# Interface mutations in a minibinder against Intracellular protease 1

The target is Intracellular protease 1.

Target sequence: MKKIAALIDNLFEEMELLYPVFRLQEEGHQITLVGPADNTTYKGKNGYSYKSQICYKTLKAKDFDAILIPGGFAPDRFRRIPEVLTCVREMDQVKKPIAFICHGGWVPISAKILQGKKATGTSAIKDDLENAGAIWIDEPVVIDGHLISSRTPVDLPQFGRAIVEALR

Starting binder sequence: GFQEEAVDLFIEFLKGLEKSPEATKKAWKKFKKEAKKYLSKKQIKELDKIRKEIQKKFDKTGNLTNVAELAQDFLYKIEEFLKQ

Structure prediction before any mutation:
């Protein structure tokens, strides 16, 4: 049906990745886990492991309909990767859904796509979002066109629902 | 490999910070014991500097969400050392 790239790296937030992944797979979508290396196990910040399928270097926006960016501490790595930032910018240009939660907002900040856009995230990055030109909104889910953002794991039902609706 | 074990042991340290000083000390001691098999004393001292900065930031804030950058610095430093 639709193809979603989902980012993974050490110290990711397990619920923020895996809940949306499983929810989207339940809808019949294809998820591809993208990390530093192919077919490699990464440990979440609470110790649960999950495996990448492809590496950042092969991530191309044209191959996917949407991107999912979980939080935890992994977004500090994600935002340093040129291929990730290029993918996000290209998806933004063609208005493909970009879904980010918690610290995941660091990625669109570094991709420089948030000027004038409504967004949310963990309160720890509120100043970062605002300094990047975003309009901070403290709600469980914030939707501004193709940009979908949420704050913390308590928001996951709203986050998942919004992504499902955007991919219909 | 040691890289996967180092991530597990470092996660144990991070969880220890939220639990107690005793759990934190135990987890760090366990990390050092394993790291000595692969890293020099000097390299472990460099990692200990980052660990102390993590501890300092956690002591100030009471919250792990603020140590994300230091935590990744720790893991990147291990990656760097294992390439030498």
């Amino acid at each position: 049906m639709k193809k979603i790239a989902a980012l993974i790296d050490n110290l990711f937030e397990e619920m923020e990745l895996l809940y949306p992944v499983f929810r989207l797979q339940e809808e019949g979508h294809q998820i591809t886990l993208v990390g530093p290396a192919d077919n490699t196990t990464y440990k979440g910040k609470n110790g649960y492991s999950y495996k990448s399928q492809i590496c950042y270097k092969t991530l191309k926006a044209k191959d996917f309909d949407a991107i999912l960016i979980p939080g935890g501490f992994a977004p500090d790595r994600f935002r340093r990767i040129p291929e990730v930032l290029t993918c996000v910018r290209e998806m933004d240009q063609v208005k493909k859904p970009i879904a980010f939660i918690c610290h995941g907002g660091w990625v669109p900040i570094s991709a420089k796509i948030l000027q004038g856009k409504k967004a949310t995230g963990t309160s720890a990055i509120k100043d970062d979002l605002e300094n990047a030109g975003a309009i901070w909104i403290d709600e469980p889910v914030v939707i501004d066109g193709h940009l979908i953002s949420s704050r913390t794991p308590v928001d996951l039902p709203q986050f998942g629902r919004a992504i499902v609706e955007a991919l219909r | 490999g040691f890289q996967e074990e180092a991530v597990d042991l470092f996660i144990e340290f991070l969880k220890g910070l939220e639990k107690s000083p005793e759990a934190t000390k135990k987890a760090w001691k366990k990390f050092k014991k394993e790291a000595k098999k692969y890293l020099s004393k000097k390299q472990i001292k460099e990692l200990d500097k980052i660990r102390k900065e993590i501890q300092k930031k956690f002591d100030k804030t009471g919250n792990l969400t603020n140590v994300a950058e230091l935590a990744q610095d720790f893991l990147y430093k291990i990656e760097e050392f294992l390439k030498q």

All structures and binding outcomes described here are computed predictions, not assay results.

## K15N+Q72E

The K15N+Q72E design scores far below the starting binder, which remains the running best. Originally, binder Lys15 in helix 1 hydrogen-bonds to the backbone of target Asn46, and binder Gln72 in helix 4 to the backbones of target Asn10 and Phe73. The variant cannot be placed reliably. Asparagine may be too short, while glutamate loses the amide donor and brings negative charge near target Asp76.

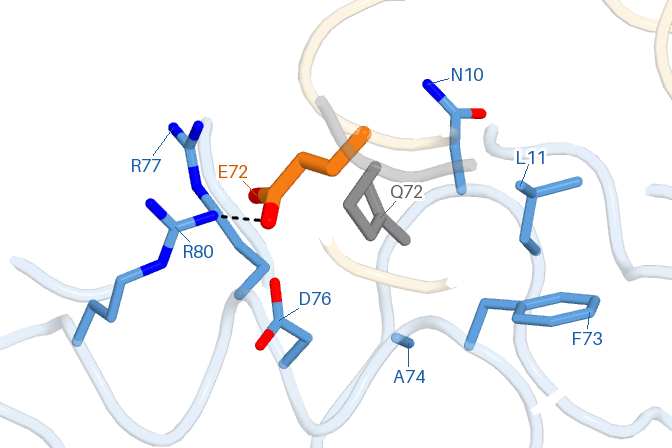
Q72E near target Asn10, Phe73, Asp76 and Arg77, with the old side chain in gray, the new in orange and target residues in blue. These views use one predicted model apiece and draw its polar contacts as dashes; the discussion ignores those that don't recur across predictions.

## E69D+E79L

Mutating helix 4 with E69D+E79L is predicted to be very harmful, and leaves the binding geometry uncertain. Binder Glu79 forms a salt bridge with target Arg77, which leucine cannot reproduce. Binder Glu69 lies near the like-charged target Asp76, and aspartate retains that charge, so the pair probably sacrifices an attraction without removing a repulsion.

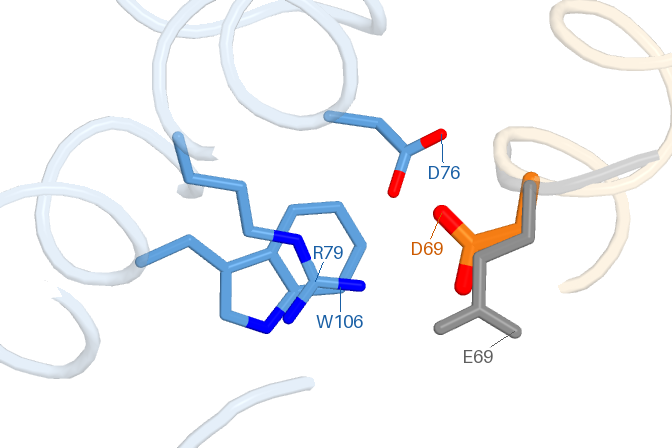
E69D, overlaid on the earlier design's pose, beside target Asp76, Arg79 and Trp106.

## I11V+A68R

With I11V+A68R, the design is expected to be a weaker binder than the running best. Binder Ile11 rests against target Leu11 and Gly47, and binder Ala68, in the loop before helix 4, against target Phe73 and Trp106. No dependable complex emerges for the variant. Valine may underfill the first site, and a long, charged arginine may fit poorly against the aromatic rings at the second.

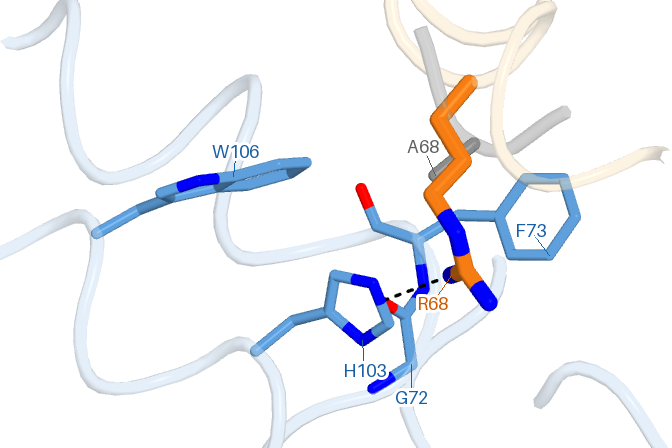
A68R with target Gly72, Phe73, His103 and Trp106.

## L14Q+A68Y+Y76T

The predicted effect of L14Q+A68Y+Y76T is strongly negative. In the running best, binder Leu14 grazes target Phe73, binder Ala68 sits against the same ring, and binder Tyr76 lies along target Arg77 and Arg80, hydrogen-bonding to the former. The new contacts are unresolved. Added polarity at 14, crowding at 68 and the lost ring at 76 are all plausible causes.

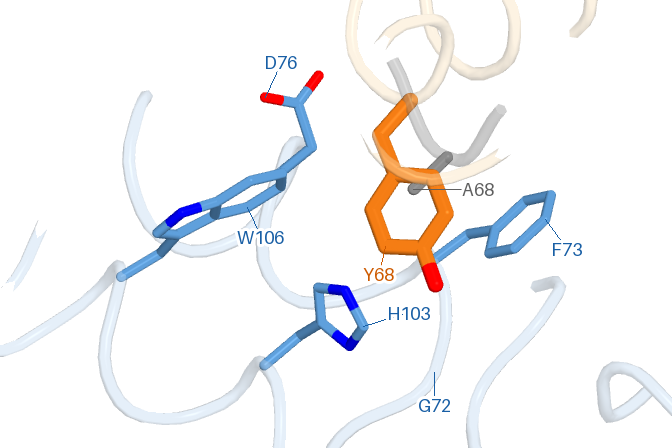
A68Y among target Phe73, Asp76, His103 and Trp106.

## I11V

On its own, I11V makes the design less likely to bind, by the model. Valine is just one carbon smaller than the isoleucine that meets target Leu11 and Gly47, yet the binder no longer docks convincingly, suggesting that this hydrophobic contact needs the longer reach. The mutation could also account for the decline of I11V+A68R, leaving the effect of A68R unknown.

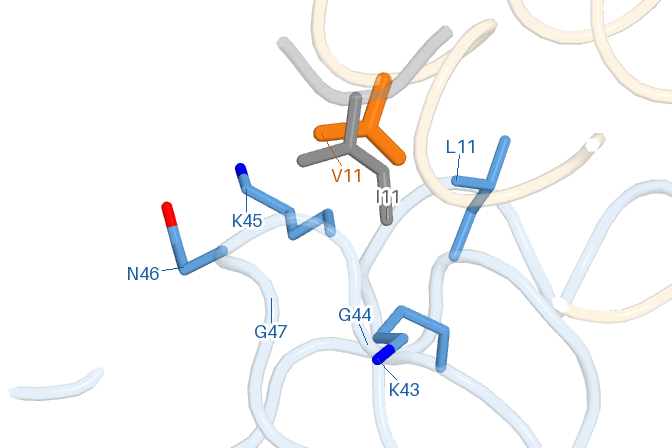
I11V facing target Leu11 and the stretch from Lys43 to Gly47.

## V7L+F10L+A71P

The V7L+F10L+A71P design scores far above the start and becomes the running best. In helix 1, binder Leu7 keeps valine's contacts with target Asn10 and Lys43 and also reaches target Leu11, which binder residue 10 only brushes before and after. Binder Pro71 lies against target Phe73, as alanine does.

Elsewhere, binder Gln72 gains a hydrogen bond to target Arg77, binder Glu69 no longer has its charge close to target Asp76, and binder Ala68 loses its packing with target Phe73. Leucine at 7 may fill the surface better, and proline, which suits a helix's first turn, may steady helix 4. No single mutation can be credited, and all three are carried forward.

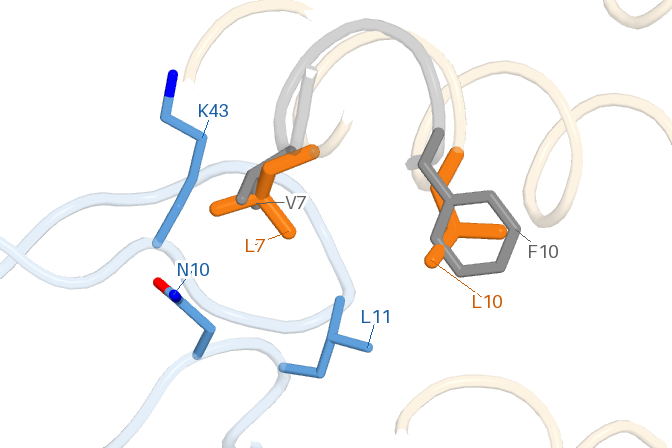
V7L+F10L next to target Asn10, Leu11 and Lys43.

## Q72Y

The single mutation Q72Y is predicted to be severely harmful. The binder's new tyrosine keeps a hydrogen bond to the backbone of target Asn10, adds one to target Asp9 and touches more of the surface. However, glutamine's bonds to target Arg77 and the Phe73 backbone disappear, and binder Tyr76 loses its packing against that arginine. The site apparently values the amide's particular hydrogen bonds over broader contact.

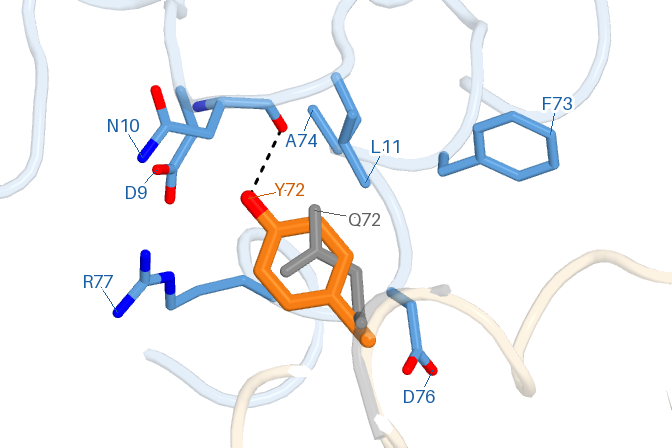
Q72Y surrounded by target Asp9, Asn10, Phe73, Asp76 and Arg77.

## L64Y+N66R+E79H

A much weaker binder is expected from L64Y+N66R+E79H. Binder loop residues Leu64 and Asn66 make only glancing contact with target Phe73 and Ala124, respectively, whereas binder Glu79 pairs with target Arg77. A mostly neutral histidine would forfeit that salt bridge. This is a likely cause, but the variant's placement is uncertain and the loop mutations may contribute.

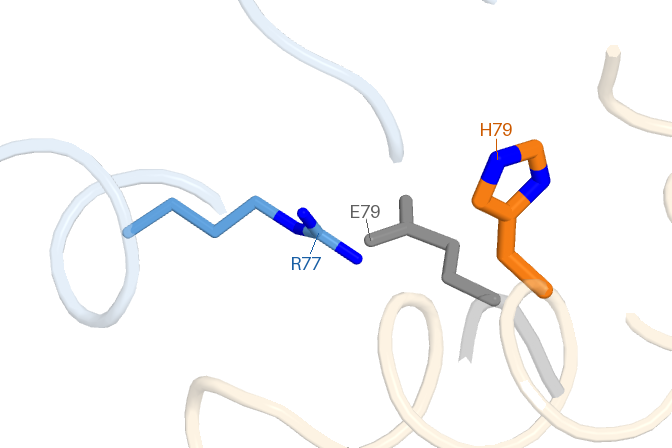
E79H, superimposed on the earlier design's pose, with target Arg77.

## D8A+L10V+Y76M

By the model, D8A+L10V+Y76M is far less likely to bind than the running best. Alanine removes the salt bridge from binder Asp8 to target Lys43, valine loses a faint contact with target Leu11, and methionine gives up tyrosine's packing against target Arg77 and Arg80. The binder shifts, none of the new side chains holds a lasting contact, and binder Ala68 leaves target Trp106. Losing anchors on both helices may explain the movement.

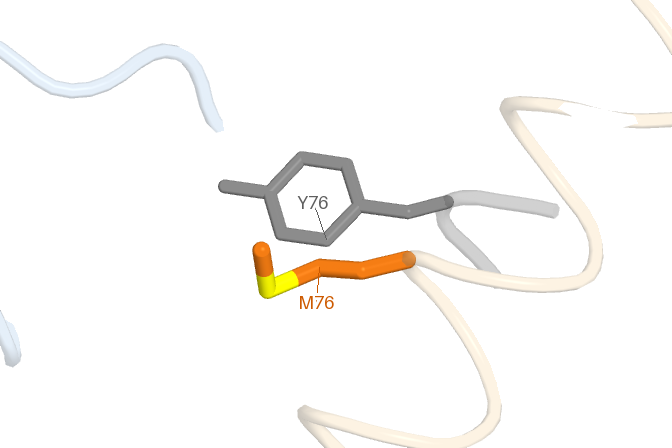
Y76M, with the old binder laid onto the new pose and no target residue near enough to draw.

## A68V+L75S+E79Y

Together, A68V+L75S+E79Y have a large negative predicted effect, and the model finds no trustworthy arrangement of the complex. Beforehand, binder Ala68, Leu75 and Glu79 meet target Trp106, Leu11 and Arg77, respectively. Serine would strip away a hydrophobic contact and tyrosine a charge pair, either of which might matter more than the added bulk of valine.

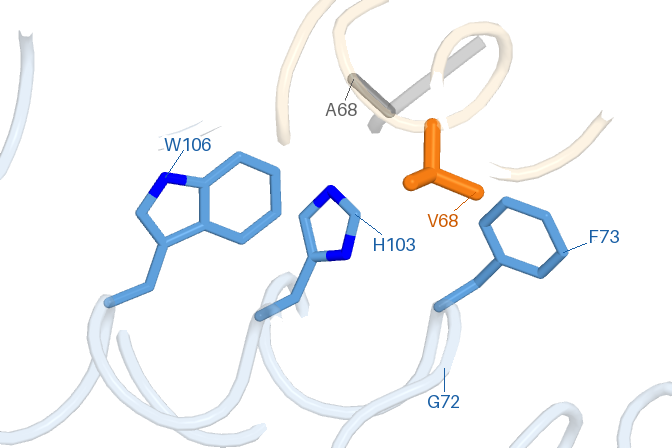
A68V, set on the earlier design's pose, near target Phe73, His103 and Trp106.

## D8E+Q72K

The D8E+Q72K design scores far below the running best, and its contacts cannot be assigned with confidence. Glutamate preserves the charge that binder Asp8 offers target Lys43, though on a longer arm. Lysine seems the more disruptive change, since it cannot reproduce the amide hydrogen bonds of binder Gln72 and would bring positive charge near target Arg77.

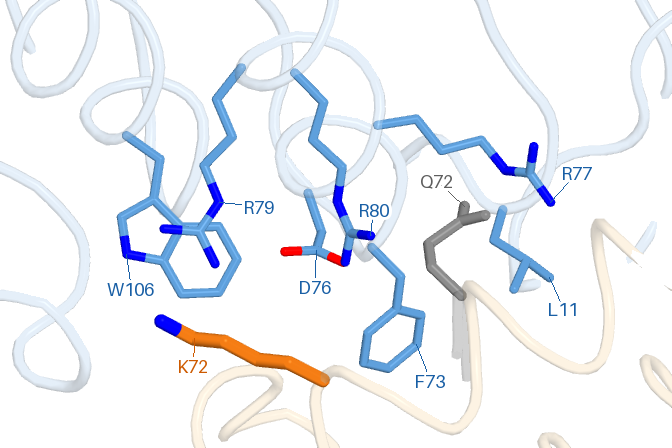
Q72K, overlaid on the earlier design's pose, amid target Phe73, Asp76, Arg77 and Arg80.

## E69T

E69T is predicted to be helpful and joins the running best. At the start of helix 4, binder Glu69 only skims target Asp76, Arg79 and Trp106, whereas threonine settles against Asp76 and Trp106. A compact, neutral side chain probably suits these acidic and aromatic neighbours better. The gain comes even though binder Ala68 loses its packing with target Trp106 and binder Asp73 its salt bridge with target Arg80.

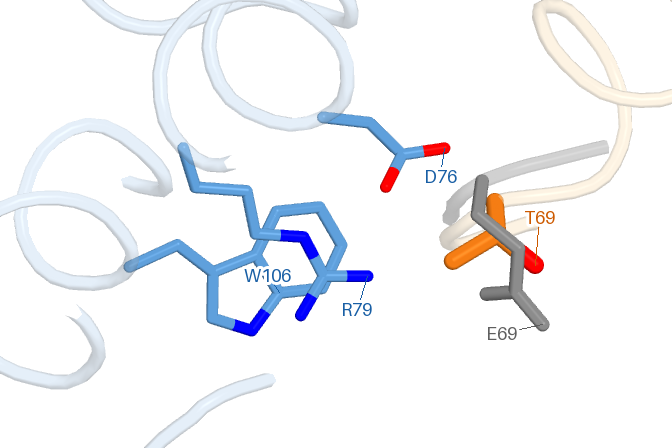
E69T beside target Asp76, Arg79 and Trp106.

## D8W+Q72Y

The D8W+Q72Y design is expected to be a far weaker binder than the running best. Binder Trp8 lies against target Lys43 and Gly47 but cannot keep aspartate's salt bridge. Binder Tyr72 again spreads over more surface while losing the hydrogen bonds to target Phe73 and Arg77, and binder Tyr76 again parts from that arginine. Given its earlier effect alone, Q72Y may suffice to explain the drop.

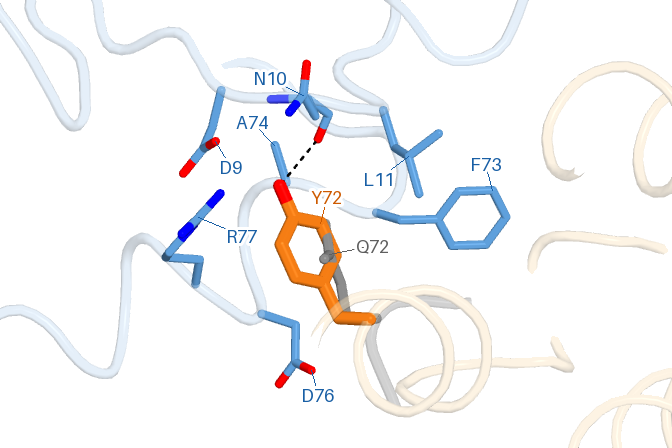
Q72Y with target Asp9, Asn10, Leu11, Phe73 and Arg77.

## T65Q+Q72R+L75Y

Combining T65Q+Q72R+L75Y is predicted to be highly harmful. Binder Gln65 retains threonine's contacts with target His103 and adds a hydrogen bond to target Thr122. Binder Arg72 forms a salt bridge with target Asp76, but loses glutamine's hydrogen bonds and approaches the like-charged target Arg80. Binder Tyr75 gives up leucine's contact with target Leu11 and merely grazes target Asn10, while binder Tyr76 comes off Arg80. The losses along helix 4 appear to outweigh the new polar contacts.

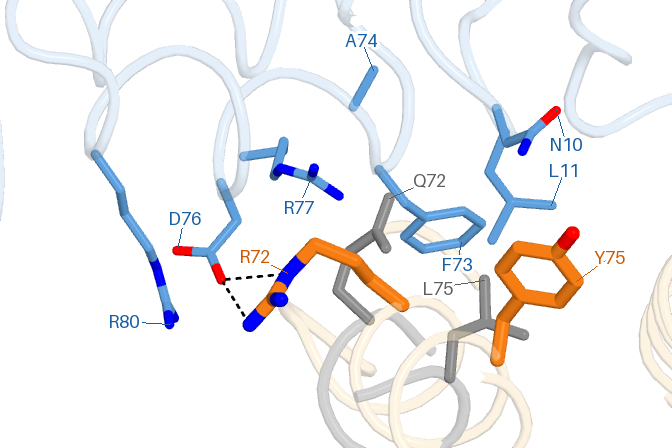
Q72R+L75Y facing target Asn10, Leu11, Phe73, Asp76, Arg77 and Arg80.

## I11K+L64V

The model rates I11K+L64V much less likely to bind and gives it no settled position on the target. In the running best, binder Ile11 nestles among target Leu11, Lys43 and Asn46, so lysine would replace a hydrophobic contact with a charge beside another lysine. That seems the likelier problem, since binder Leu64 has little contact with target Phe73, but the two mutations are not separated.

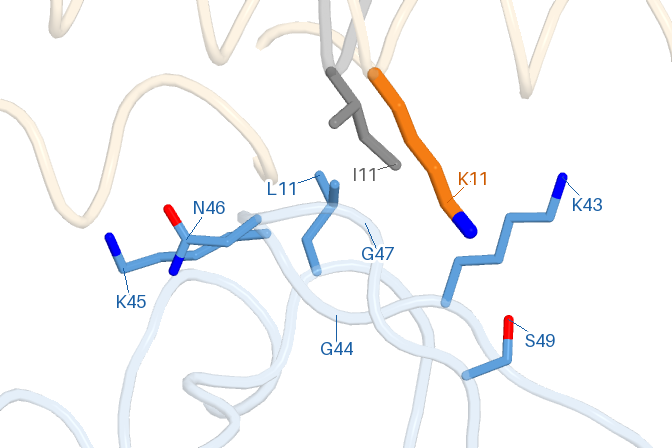
I11K, placed on the earlier design's pose, near target Leu11, Lys43 and Asn46.

## T65D+N66R

The predicted effect of T65D+N66R is positive, and both loop mutations enter the running best. Binder Asp65 keeps threonine's packing and backbone hydrogen bond with target His103, and adds a hydrogen bond to target Thr122. Binder Arg66 reaches target Ala124, where asparagine has no persistent contact, and binder Leu64 now rests on target Phe73. The loop seems better seated, although either mutation could be responsible. N66R also occurs in the low-scoring L64Y+N66R+E79H, suggesting that its companions cause that decline.

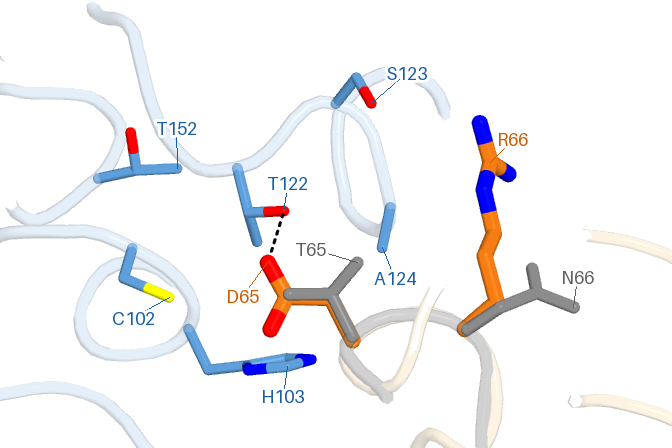
T65D+N66R alongside target His103, Thr122, Ser123 and Ala124.

## A68L

A68L is predicted to be harmless, scoring about level with the running best, and is not carried forward. Binder Ala68 only lightly touches target Phe73, His103 and Trp106, while leucine packs against target Trp106 and Ala124. There appears to be room for it, but the contacts do not explain why the extra packing brings no gain.

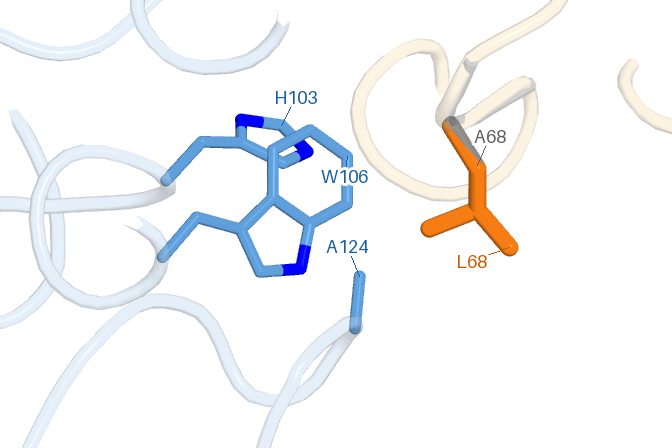
A68L next to target His103, Trp106 and Ala124.

## The overall best design

The best design carries V7L+F10L+T65D+N66R+E69T+A71P. It scores far above the start, and its interface is predicted with confidence.

Final binder sequence: GFQEEALDLLIEFLKGLEKSPEATKKAWKKFKKEAKKYLSKKQIKELDKIRKEIQKKFDKTGNLDRVATLPQDFLYKIEEFLKQ

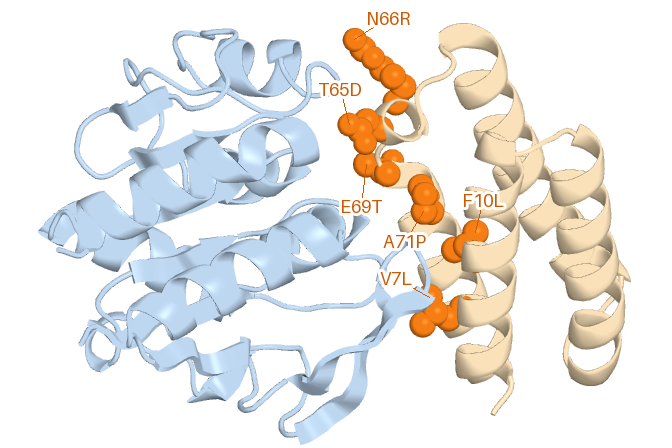
The whole final complex, with the target in pale blue, the binder in pale orange and side chains that differ from the start as orange spheres.

## What this target wants from a binder

The predictions favor aliphatic side chains around two hydrophobic target residues: binder Leu7, Ile11 and Leu75 cover Leu11, while binder Leu14, Leu64, Val67 and Pro71 surround Phe73. They also favor glutamine at binder position 72, whose amide bonds to the target backbone and Arg77. Every design that replaces it scores far lower, though only tyrosine is tested alone.

Around this core, the favored designs keep acids at binder positions 8 and 79 opposite target Lys43 and Arg77, lysine at 15 for the backbone of target Asn46, and tyrosine at 76 along target Arg77 and Arg80. Support for these comes from combined mutations only. The predictions further prefer a small, neutral threonine at 69 beside target Asp76 and Trp106, and the binder pair Asp65 and Arg66 against target His103, Thr122 and Ala124.

By the model, the changes to avoid are shortening or charging binder position 11, putting bulk or charge at 72 and, less certainly, giving up Leu75, Tyr76 or the salt bridges at 8 and 79. Added contact alone does not ensure stronger predicted binding, particularly when it displaces well-placed hydrogen bonds.